The target is a bacterial OB domain-containing protein: MLLEGEISEINTPPNKADQFRELSIWIPETEEHVELTCFMHEVQKAGLEEGSKISIKIEKKFDIDSLTRDLLKPQ

The starting antibody Fv (chains numbered sequentially, heavy residues prefixed H:, light residues L:, target residues unprefixed) is: VH: EVQLVESGGGLVQPKGSLKLSCATSGFTFSDYKMHWVRQAPGKDLEWVARILISKHGAATYYAASVKDRITISRDDSQSMLYLEMNSLRSEDTAMYYCVREDHVGIMSYLDFWGQGTTLTVSS VL: EIQMTQTTSSLSASLGDRVTISCRASQDVGNDVNWYQQQPDGAVKLLIYYASNLHSGVPSRFSGSGSGTDYSLTITNLEQEDIATYFCQQKNSNTITFGGGTKLEIK

Here is the predicted structure of the unmutated complex.
């Protein structure tokens, strides 16, 4: 699932400013803000700022125990 | 030239209502977050409210002291910022400033302030 | 919410002096601190943003420094026009807090 967004705010978390930034991301399709904490070095590396257009990809991950159970089923 | 001109202040009775206006010019108003900041006579600056750009749903944020009594709004077509205040109290007596927020990268700041308009809530 | 404390409420100095105005945050704010000048007539302008960056048009005799919880505004070669009240400010998430201000008077 892919959501298109735009960064509306970048905030500095108290006591963790050298490690993290708090992103507020506006999602026009759902008319909501999504709040994410990101590593400061990734924000800098990607050049993220207010107004940056971004996409959020949500993917289901299969756990290994579930796959093992399915492979061992009778049939 | 960036200009922010507040108006609509005056003398109001307790529990009354008032709507402040800020006429802006010299910049693309719709690109900027906006604030109201107030200062009671002889007191500190107190942030009151902020509003994001309409592209981001014009989301609003309020100081705890004024929550539920105050509404910030914007009209991008007329380049106007508003502050509607209800249930006024004596502690709302202050100079009210219209303020623009800008940013460079991750750094944000309040770069232009209007001259202010005075609200006095009678005793 | 983060508190911004300016313990010195007023300060007197002579023309040409160097003064330092201090601001302490209740928590580490990662240099996300701005400084404002309010003149006696009430006019407010931005001086310094993000602890140490000089805003366009501000004289170079103003400077900002600090990190963590402790921040300072320094004014060198004081001039008569520097009679004003100076406020620090921070933004955390969705709220904004100002310091109590330091009023500067010239002897």
């Amino acid at each position: 699932m892919l959501l298109e967004g735009e960064i509306s705010e970048i905030n500095t978390p108290p006591n963790k400013a050298d490690q993290f930034r708090e992103l507020s991301i506006w999602i026009p399709e759902t008319e909501e803000h999504v709040e994410l904490t990101c590593f400061m070095h990734e924000v800098q590396k990607a050049g993220l700022e207010e107004g940056s257009k971004i996409s959020i990809k949500i993917e289901k991950k299969f756990d290994i125990d579930s796959l093992t159970r399915d492979l061992l089923k009778p049939q | 030239e960036v200009q922010l001109v507040e108006s609509g202040g005056g003398l109001v009775q307790p529990k009354g209502s008032l709507k402040l206006s800020c006429a802006t010019s010299g910049f693309t108003f719709s690109d900027y977050k906006m604030h109201w900041v107030r200062q009671a006579p002889g007191k500190d600056l107190e942030w009151v409210a902020r509003i994001l750009i309409s592209k981001h749903g014009a989301a609003t944020y309020y100081a705890a002291s004024v929550k539920d009594r105050i509404t910030i709004s914007r009209d991008d077509s007329q380049s106007m910022l508003y502050l509607e205040m209800n249930s006024l109290r004596s502690e709302d007596t202050a100079m009210y400033y219209c303020v623009r927020e800008d940013h460079v990268g991750i750094m944000s700041y309040l770069d232009f302030w209007g001259q202010g308009t005075t609200l006095t809530v009678s005793s | 919410e983060i508190q911004m404390t300016q313990t010195t409420s007023s300060l007197s100095a002579s023309l040409g002096d160097r003064v330092t105005i201090s601001c302490r945050a209740s928590q580490d704010v990662g240099n996300d601190v701005n400084w404002y000048q309010q003149q006696p007539d009430g006019a407010v302008k931005l001086l310094i943003y993000y602890a140490s960056n000089l805003h366009s048009g501000v004289p170079s005799r103003f400077s900002g420094s600090g990190s963590g919880t402790d921040y300072s505004l320094t004014i060198t070669n004081l001039e008569q026009e520097d009679i004003a009240t100076y406020f620090c400010q921070q933004k955390n998430s969705n709220t904004i807090t100002f310091g109590g201000g330091t009023k500067l008077e010239i002897k």

All structures here are computed, and every effect on binding is a prediction rather than a measurement.

The first candidate has serine in place of H:Lys33 in CDR-H1, and predicted affinity falls sharply. The lysine forms salt bridges with Glu9 and Glu50 and a hydrogen bond to the Ser8 backbone. The mutant cannot be placed reliably on the target, but lost charge pairing is a likely cause. The starting design remains the template, the best design so far.

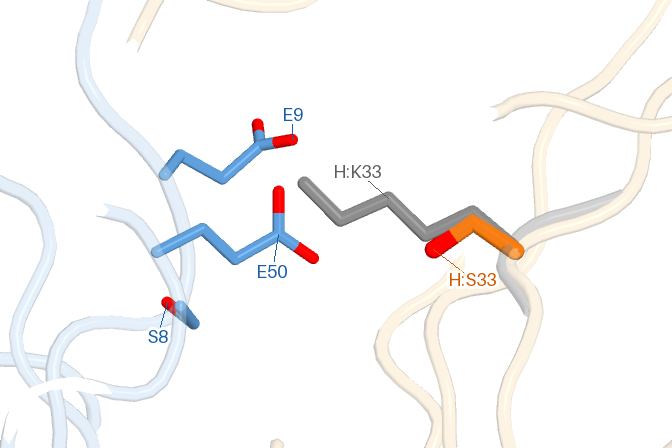
Serine (new, orange) in place of H:Lys33 (old, gray) is overlaid on the template's pose beside target Ser8, Glu9 and Glu50 (blue). The close-ups each come from a single predicted structure, whose polar contacts are dashed; some don't hold up in repeat predictions, and the text doesn't count them.

Methionine in place of H:His56 in CDR-H2 underperforms in silico. The histidine hydrogen-bonds to Glu6 and rests against Glu6, Ser8 and Trp26, while its backbone bonds to His33. Methionine lacks this polar ring, though its own contacts are uncertain.

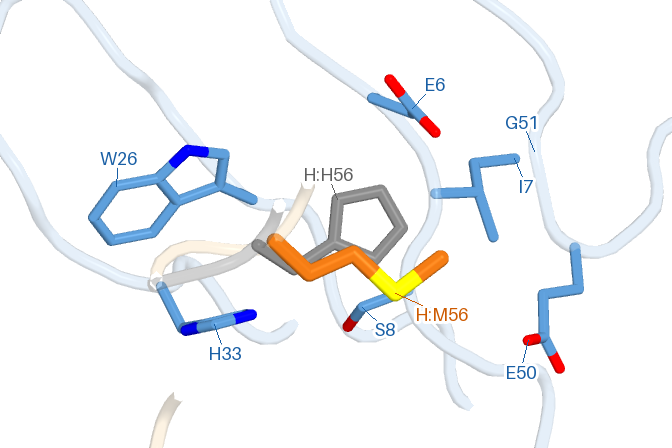
Methionine in place of H:His56 is shown with Glu6, Ser8, Trp26 and His33.

With glycine in place of H:His56, predicted affinity also decreases. Glycine only grazes Ser8, Trp26 and His33, and neighboring H:Lys55 loses its bonds to Glu6 and Trp26. New contacts elsewhere, including H:Tyr61 with Glu35, apparently do not compensate.

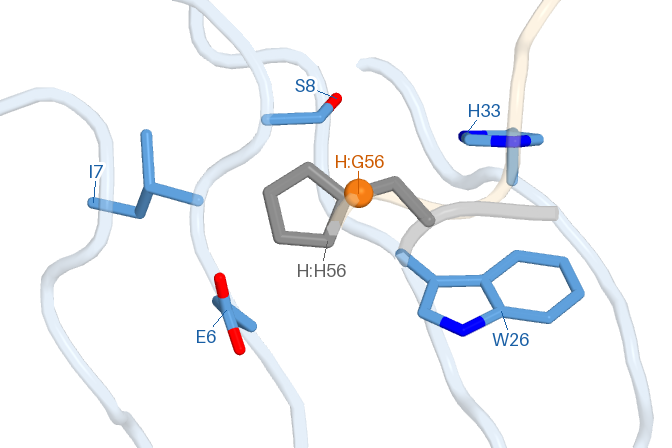
Glycine in place of H:His56 appears with Glu6, Ser8, Trp26 and His33.

Serine in place of L:Lys91 in CDR-L3 has a strongly negative predicted effect. The lysine pairs with Glu9 and hydrogen-bonds to Asn11. No dependable pose emerges for the mutant, whose short, neutral serine probably cannot replace these interactions.

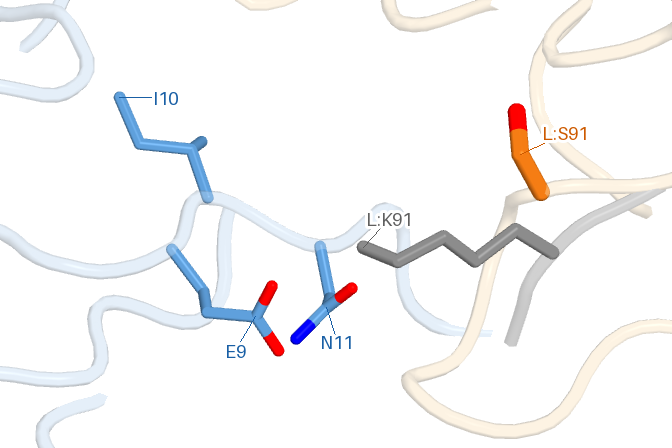
Serine in place of L:Lys91 is overlaid on the template's pose near Glu9, Ile10 and Asn11.

With lysine in place of L:Asn94 in CDR-L3, predicted affinity rises, and this candidate becomes the template. Asparagine only brushes Glu9, and lysine makes no consistent contact here, so direct interactions do not explain the gain. Positive charge may suit the acidic surroundings. Hydrogen bonds also form from L:Gln27 to Pro14, L:Gly30 to Arg21 and L:Ser93 to Thr12, while some contacts with Pro14 and Asn15 disappear.

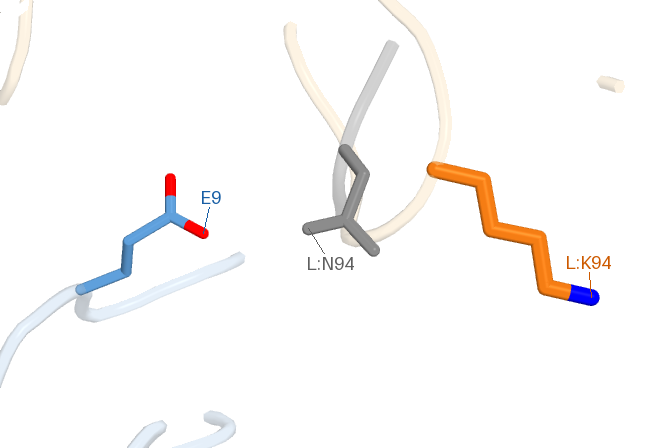
Lysine in place of L:Asn94 is shown with Glu9.

Valine in place of L:Asn92, in the same loop, outperforms the template in silico and is carried forward. Where asparagine hardly reaches Thr12, valine lies against Pro14, whose nonpolar ring plausibly favors a hydrophobic partner. The L:Ser93 backbone gains a bond to Asn11, while H:Gly105 loses one to Glu49.

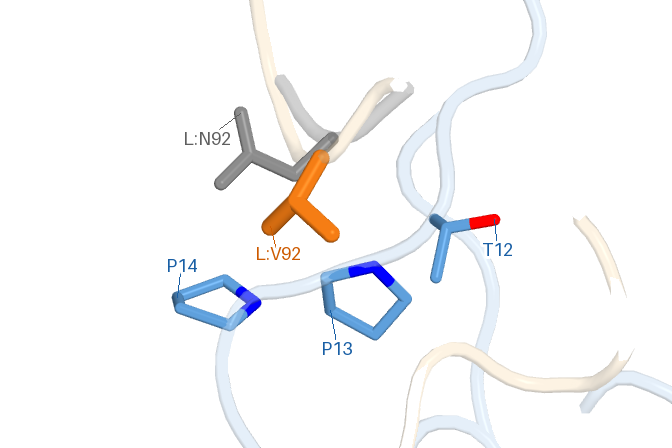
Valine in place of L:Asn92 appears beside Thr12, Pro13 and Pro14.

For threonine in place of L:Gly30 in CDR-L1, the predicted effect is negative. Glycine's backbone hydrogen bond to Arg21 gives way to contact with Ala17, suggesting that a side chain disturbs the loop's fit.

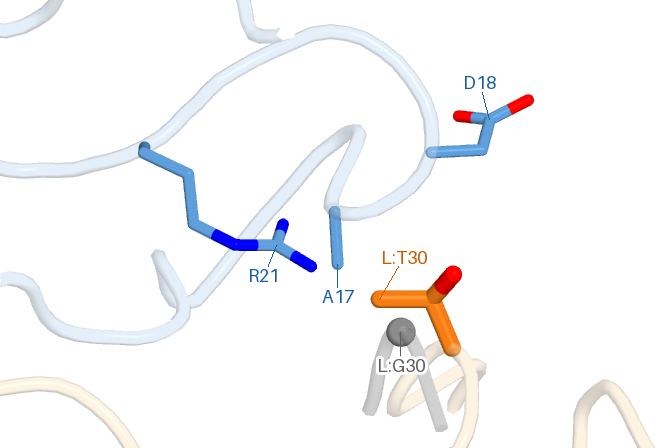
Threonine in place of L:Gly30 is shown with Ala17, Asp18 and Arg21.

Arginine in place of L:Val29 in CDR-L1 leaves predicted affinity about the same, and the template stands. Valine skims Thr12 and Ala17, whereas arginine hydrogen-bonds to the backbone of Thr12 and Pro13. Bonds lost from L:Gln27, L:Gly30 and L:Ser93 may cancel that gain.

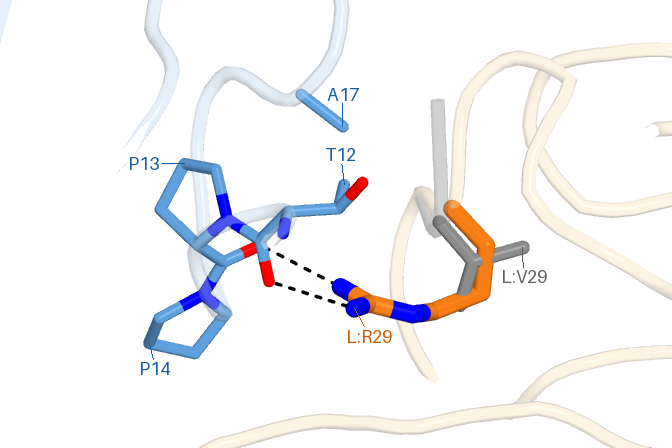
Arginine in place of L:Val29 appears with Thr12, Pro13, Pro14 and Ala17.

The next candidate combines phenylalanine in place of H:His56, arginine in place of H:Gly105 in CDR-H3 and isoleucine in place of L:Gln27 in CDR-L1; predicted affinity falls. Phenylalanine keeps contact with Ser8 and Trp26 and reaches Glu50, but cannot hydrogen-bond to Glu6. Isoleucine likewise trades a hydrogen bond for packing at Pro14, and arginine, like the glycine before it, scarcely engages Glu49 or Glu50. The lost bonds may matter, but no mutation is isolated.

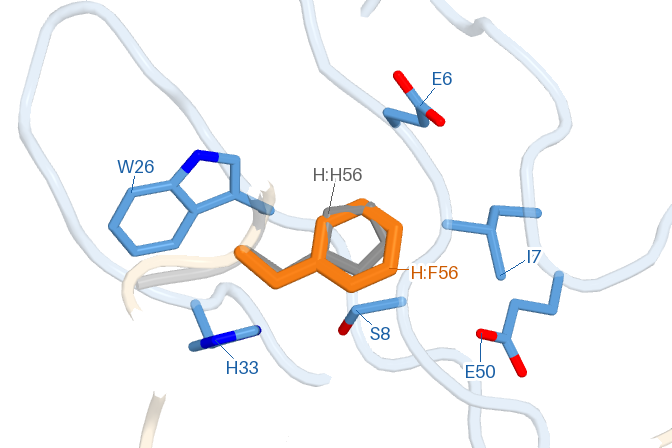
Phenylalanine in place of H:His56 is shown with Glu6, Ser8, Trp26, His33 and Glu50.

With lysine in place of H:Arg50 and alanine in place of H:Lys55, both in CDR-H2, plus arginine in place of L:Val29, predicted affinity increases. All three enter the template. H:Lys50 preserves the salt bridge to Glu9, while H:Ala55 gives up the one to Glu6 but keeps the backbone bond to Trp26. L:Arg29 bonds to the backbone of Pro13 and Pro14. Elsewhere, H:Gly105 regains its bond to Glu49 and a likely repulsion between H:Glu101 and Glu9 eases, although H:Lys33 loses its bond to Ser8. Since L:Arg29 alone is neutral, the gain seems to require at least one heavy-chain mutation.

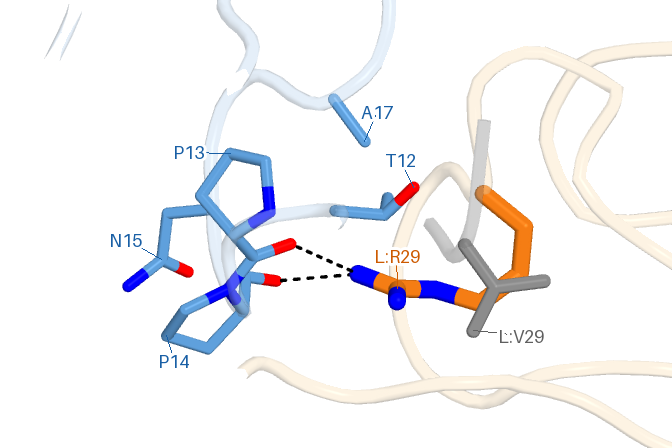
Arginine in place of L:Val29 is drawn with Thr12, Pro13, Pro14 and Asn15.

A candidate with methionine in place of H:His56, arginine in place of H:Gly105 and tryptophan in place of L:Tyr50 in CDR-L2 underperforms in silico. Methionine covers histidine's site and reaches Ile7, but lacks the Glu6 hydrogen bond. Tryptophan leans against Arg21 where tyrosine hydrogen-bonds to it, and arginine merely retains the backbone bond to Glu49. Packing again seems a poor substitute for polar bonds, though the individual effects cannot be separated.

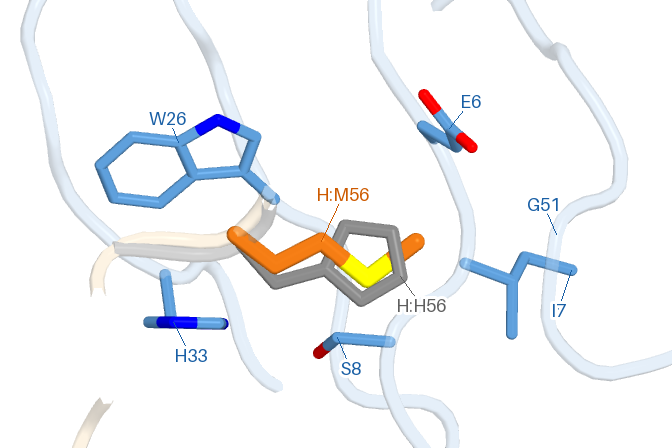
Methionine in place of H:His56 appears with Glu6, Ile7, Ser8, Trp26 and His33.

With isoleucine in place of L:Gly30, predicted affinity decreases. The side chain meets Ala17, Asp18 and Met40, but the backbone bond to Arg21 disappears, as it does with threonine, suggesting a shared cause. H:Ile106 also loses contact with Met40 and Gln44.

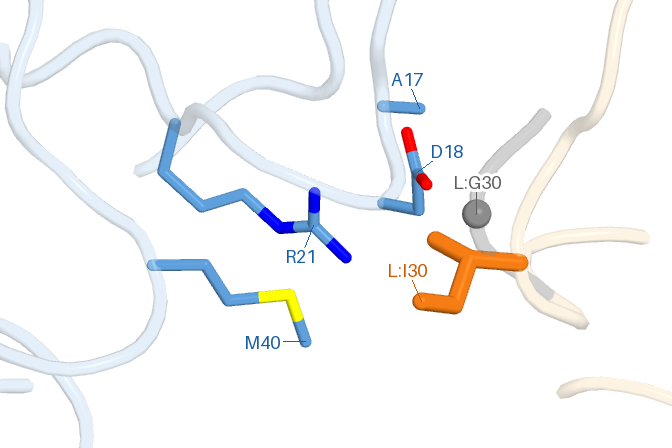
Isoleucine in place of L:Gly30 is shown with Ala17, Asp18, Arg21 and Met40.

Threonine in place of H:Val104 in CDR-H3 has an essentially neutral predicted effect and is not kept. Both residues make only glancing contact with Glu49, so the added hydroxyl appears to find no partner.

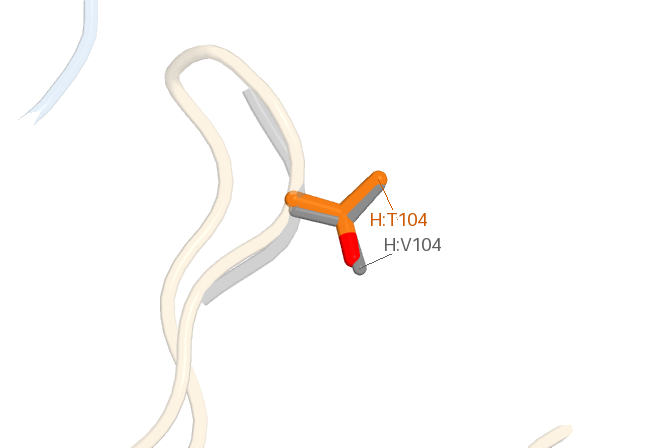
Threonine in place of H:Val104 is shown with no target residue close enough to draw.

Isoleucine in place of H:Leu52 in CDR-H2 roughly matches the template in silico, and leucine stays. Either isomer sits against Glu9. Added hydrogen bonds from H:Lys33 to Ser8 and L:Lys91 to Ile10 bring no evident benefit.

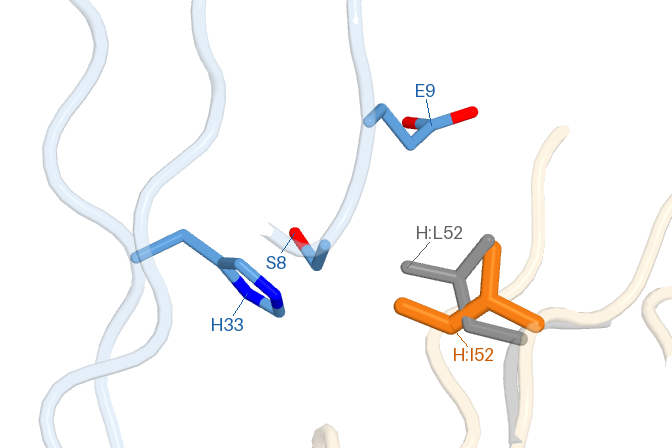
Isoleucine in place of H:Leu52 appears with Ser8, Glu9 and His33.

With threonine in place of H:Ile106 in CDR-H3, isoleucine in place of L:Gln27 and leucine in place of L:Gly30, predicted affinity falls steeply. H:Ile106 nestles against Ile10, Met40 and Gln44, whereas the smaller, polar threonine only grazes Ile10 and Leu48. L:Leu30 exchanges the Arg21 bond for contact with Ala17 and Asp18, and L:Ile27 gains packing against Pro14. Lost hydrophobic contact and the missing Arg21 bond may both contribute, as may H:Glu101 approaching Glu9 again.

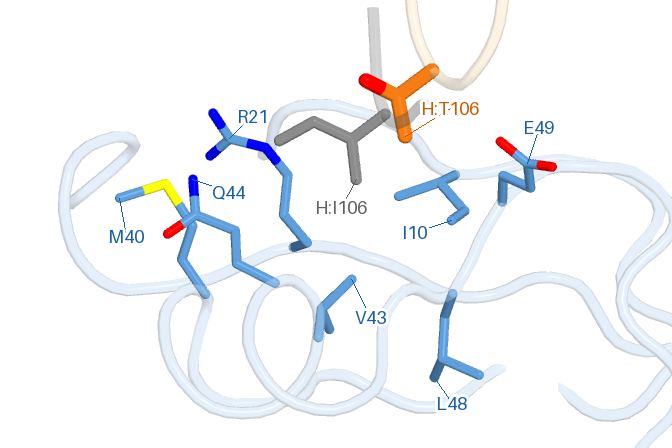
Threonine in place of H:Ile106 is shown with Ile10, Met40, Gln44 and Leu48.

The best design overall carries H:Lys50, H:Ala55, L:Arg29, L:Val92 and L:Lys94, and far outperforms the start in silico, with a confidently modeled interface. Its sequence is: VH: EVQLVESGGGLVQPKGSLKLSCATSGFTFSDYKMHWVRQAPGKDLEWVAKILISAHGAATYYAASVKDRITISRDDSQSMLYLEMNSLRSEDTAMYYCVREDHVGIMSYLDFWGQGTTLTVSS VL: EIQMTQTTSSLSASLGDRVTISCRASQDRGNDVNWYQQQPDGAVKLLIYYASNLHSGVPSRFSGSGSGTDYSLTITNLEQEDIATYFCQQKVSKTITFGGGTKLEIK

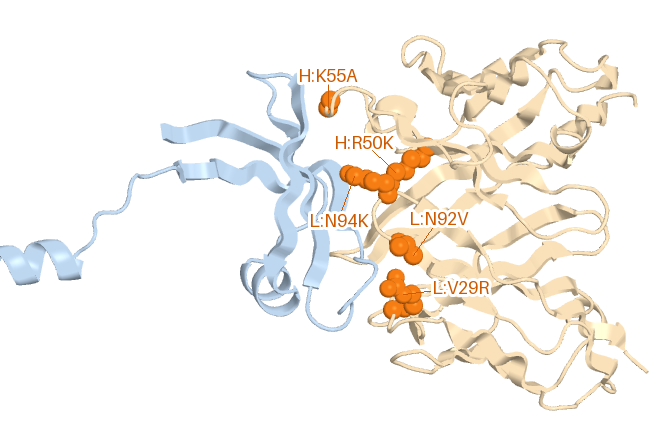
The final complex shows the target in pale blue, the binder in pale orange and the mutated side chains as orange spheres.

The predictions favor positive side chains around the target's acidic Glu9. In the final model, H:Lys33 pairs with Glu9 and Glu50, H:Lys50 with Glu9, and L:Lys94 now with Glu9 and Glu35 while also bonding to Ser24. Serine is strongly disfavored in place of H:Lys33 or L:Lys91 in the starting design, although L:Lys91 has no steady contact in the final one. The charge of H:Lys55 appears dispensable in the combination tested.

Around this center, the models favor a polar ring at H:His56 for Glu6 and Trp26, a small hydrophobic residue at L:Val92 for Pro14, and no side chain at L:Gly30, whose backbone bonds to Arg21. Combined mutations give more tentative support to nonpolar H:Ile106 against Ile10 and Met40, and to hydrogen-bonding side chains at L:Tyr50 and L:Arg29. The predictions generally disfavor removing positive charge near Glu9, enlarging L:Gly30, or trading the hydrogen bonds to Glu6 and Arg21 for extra packing.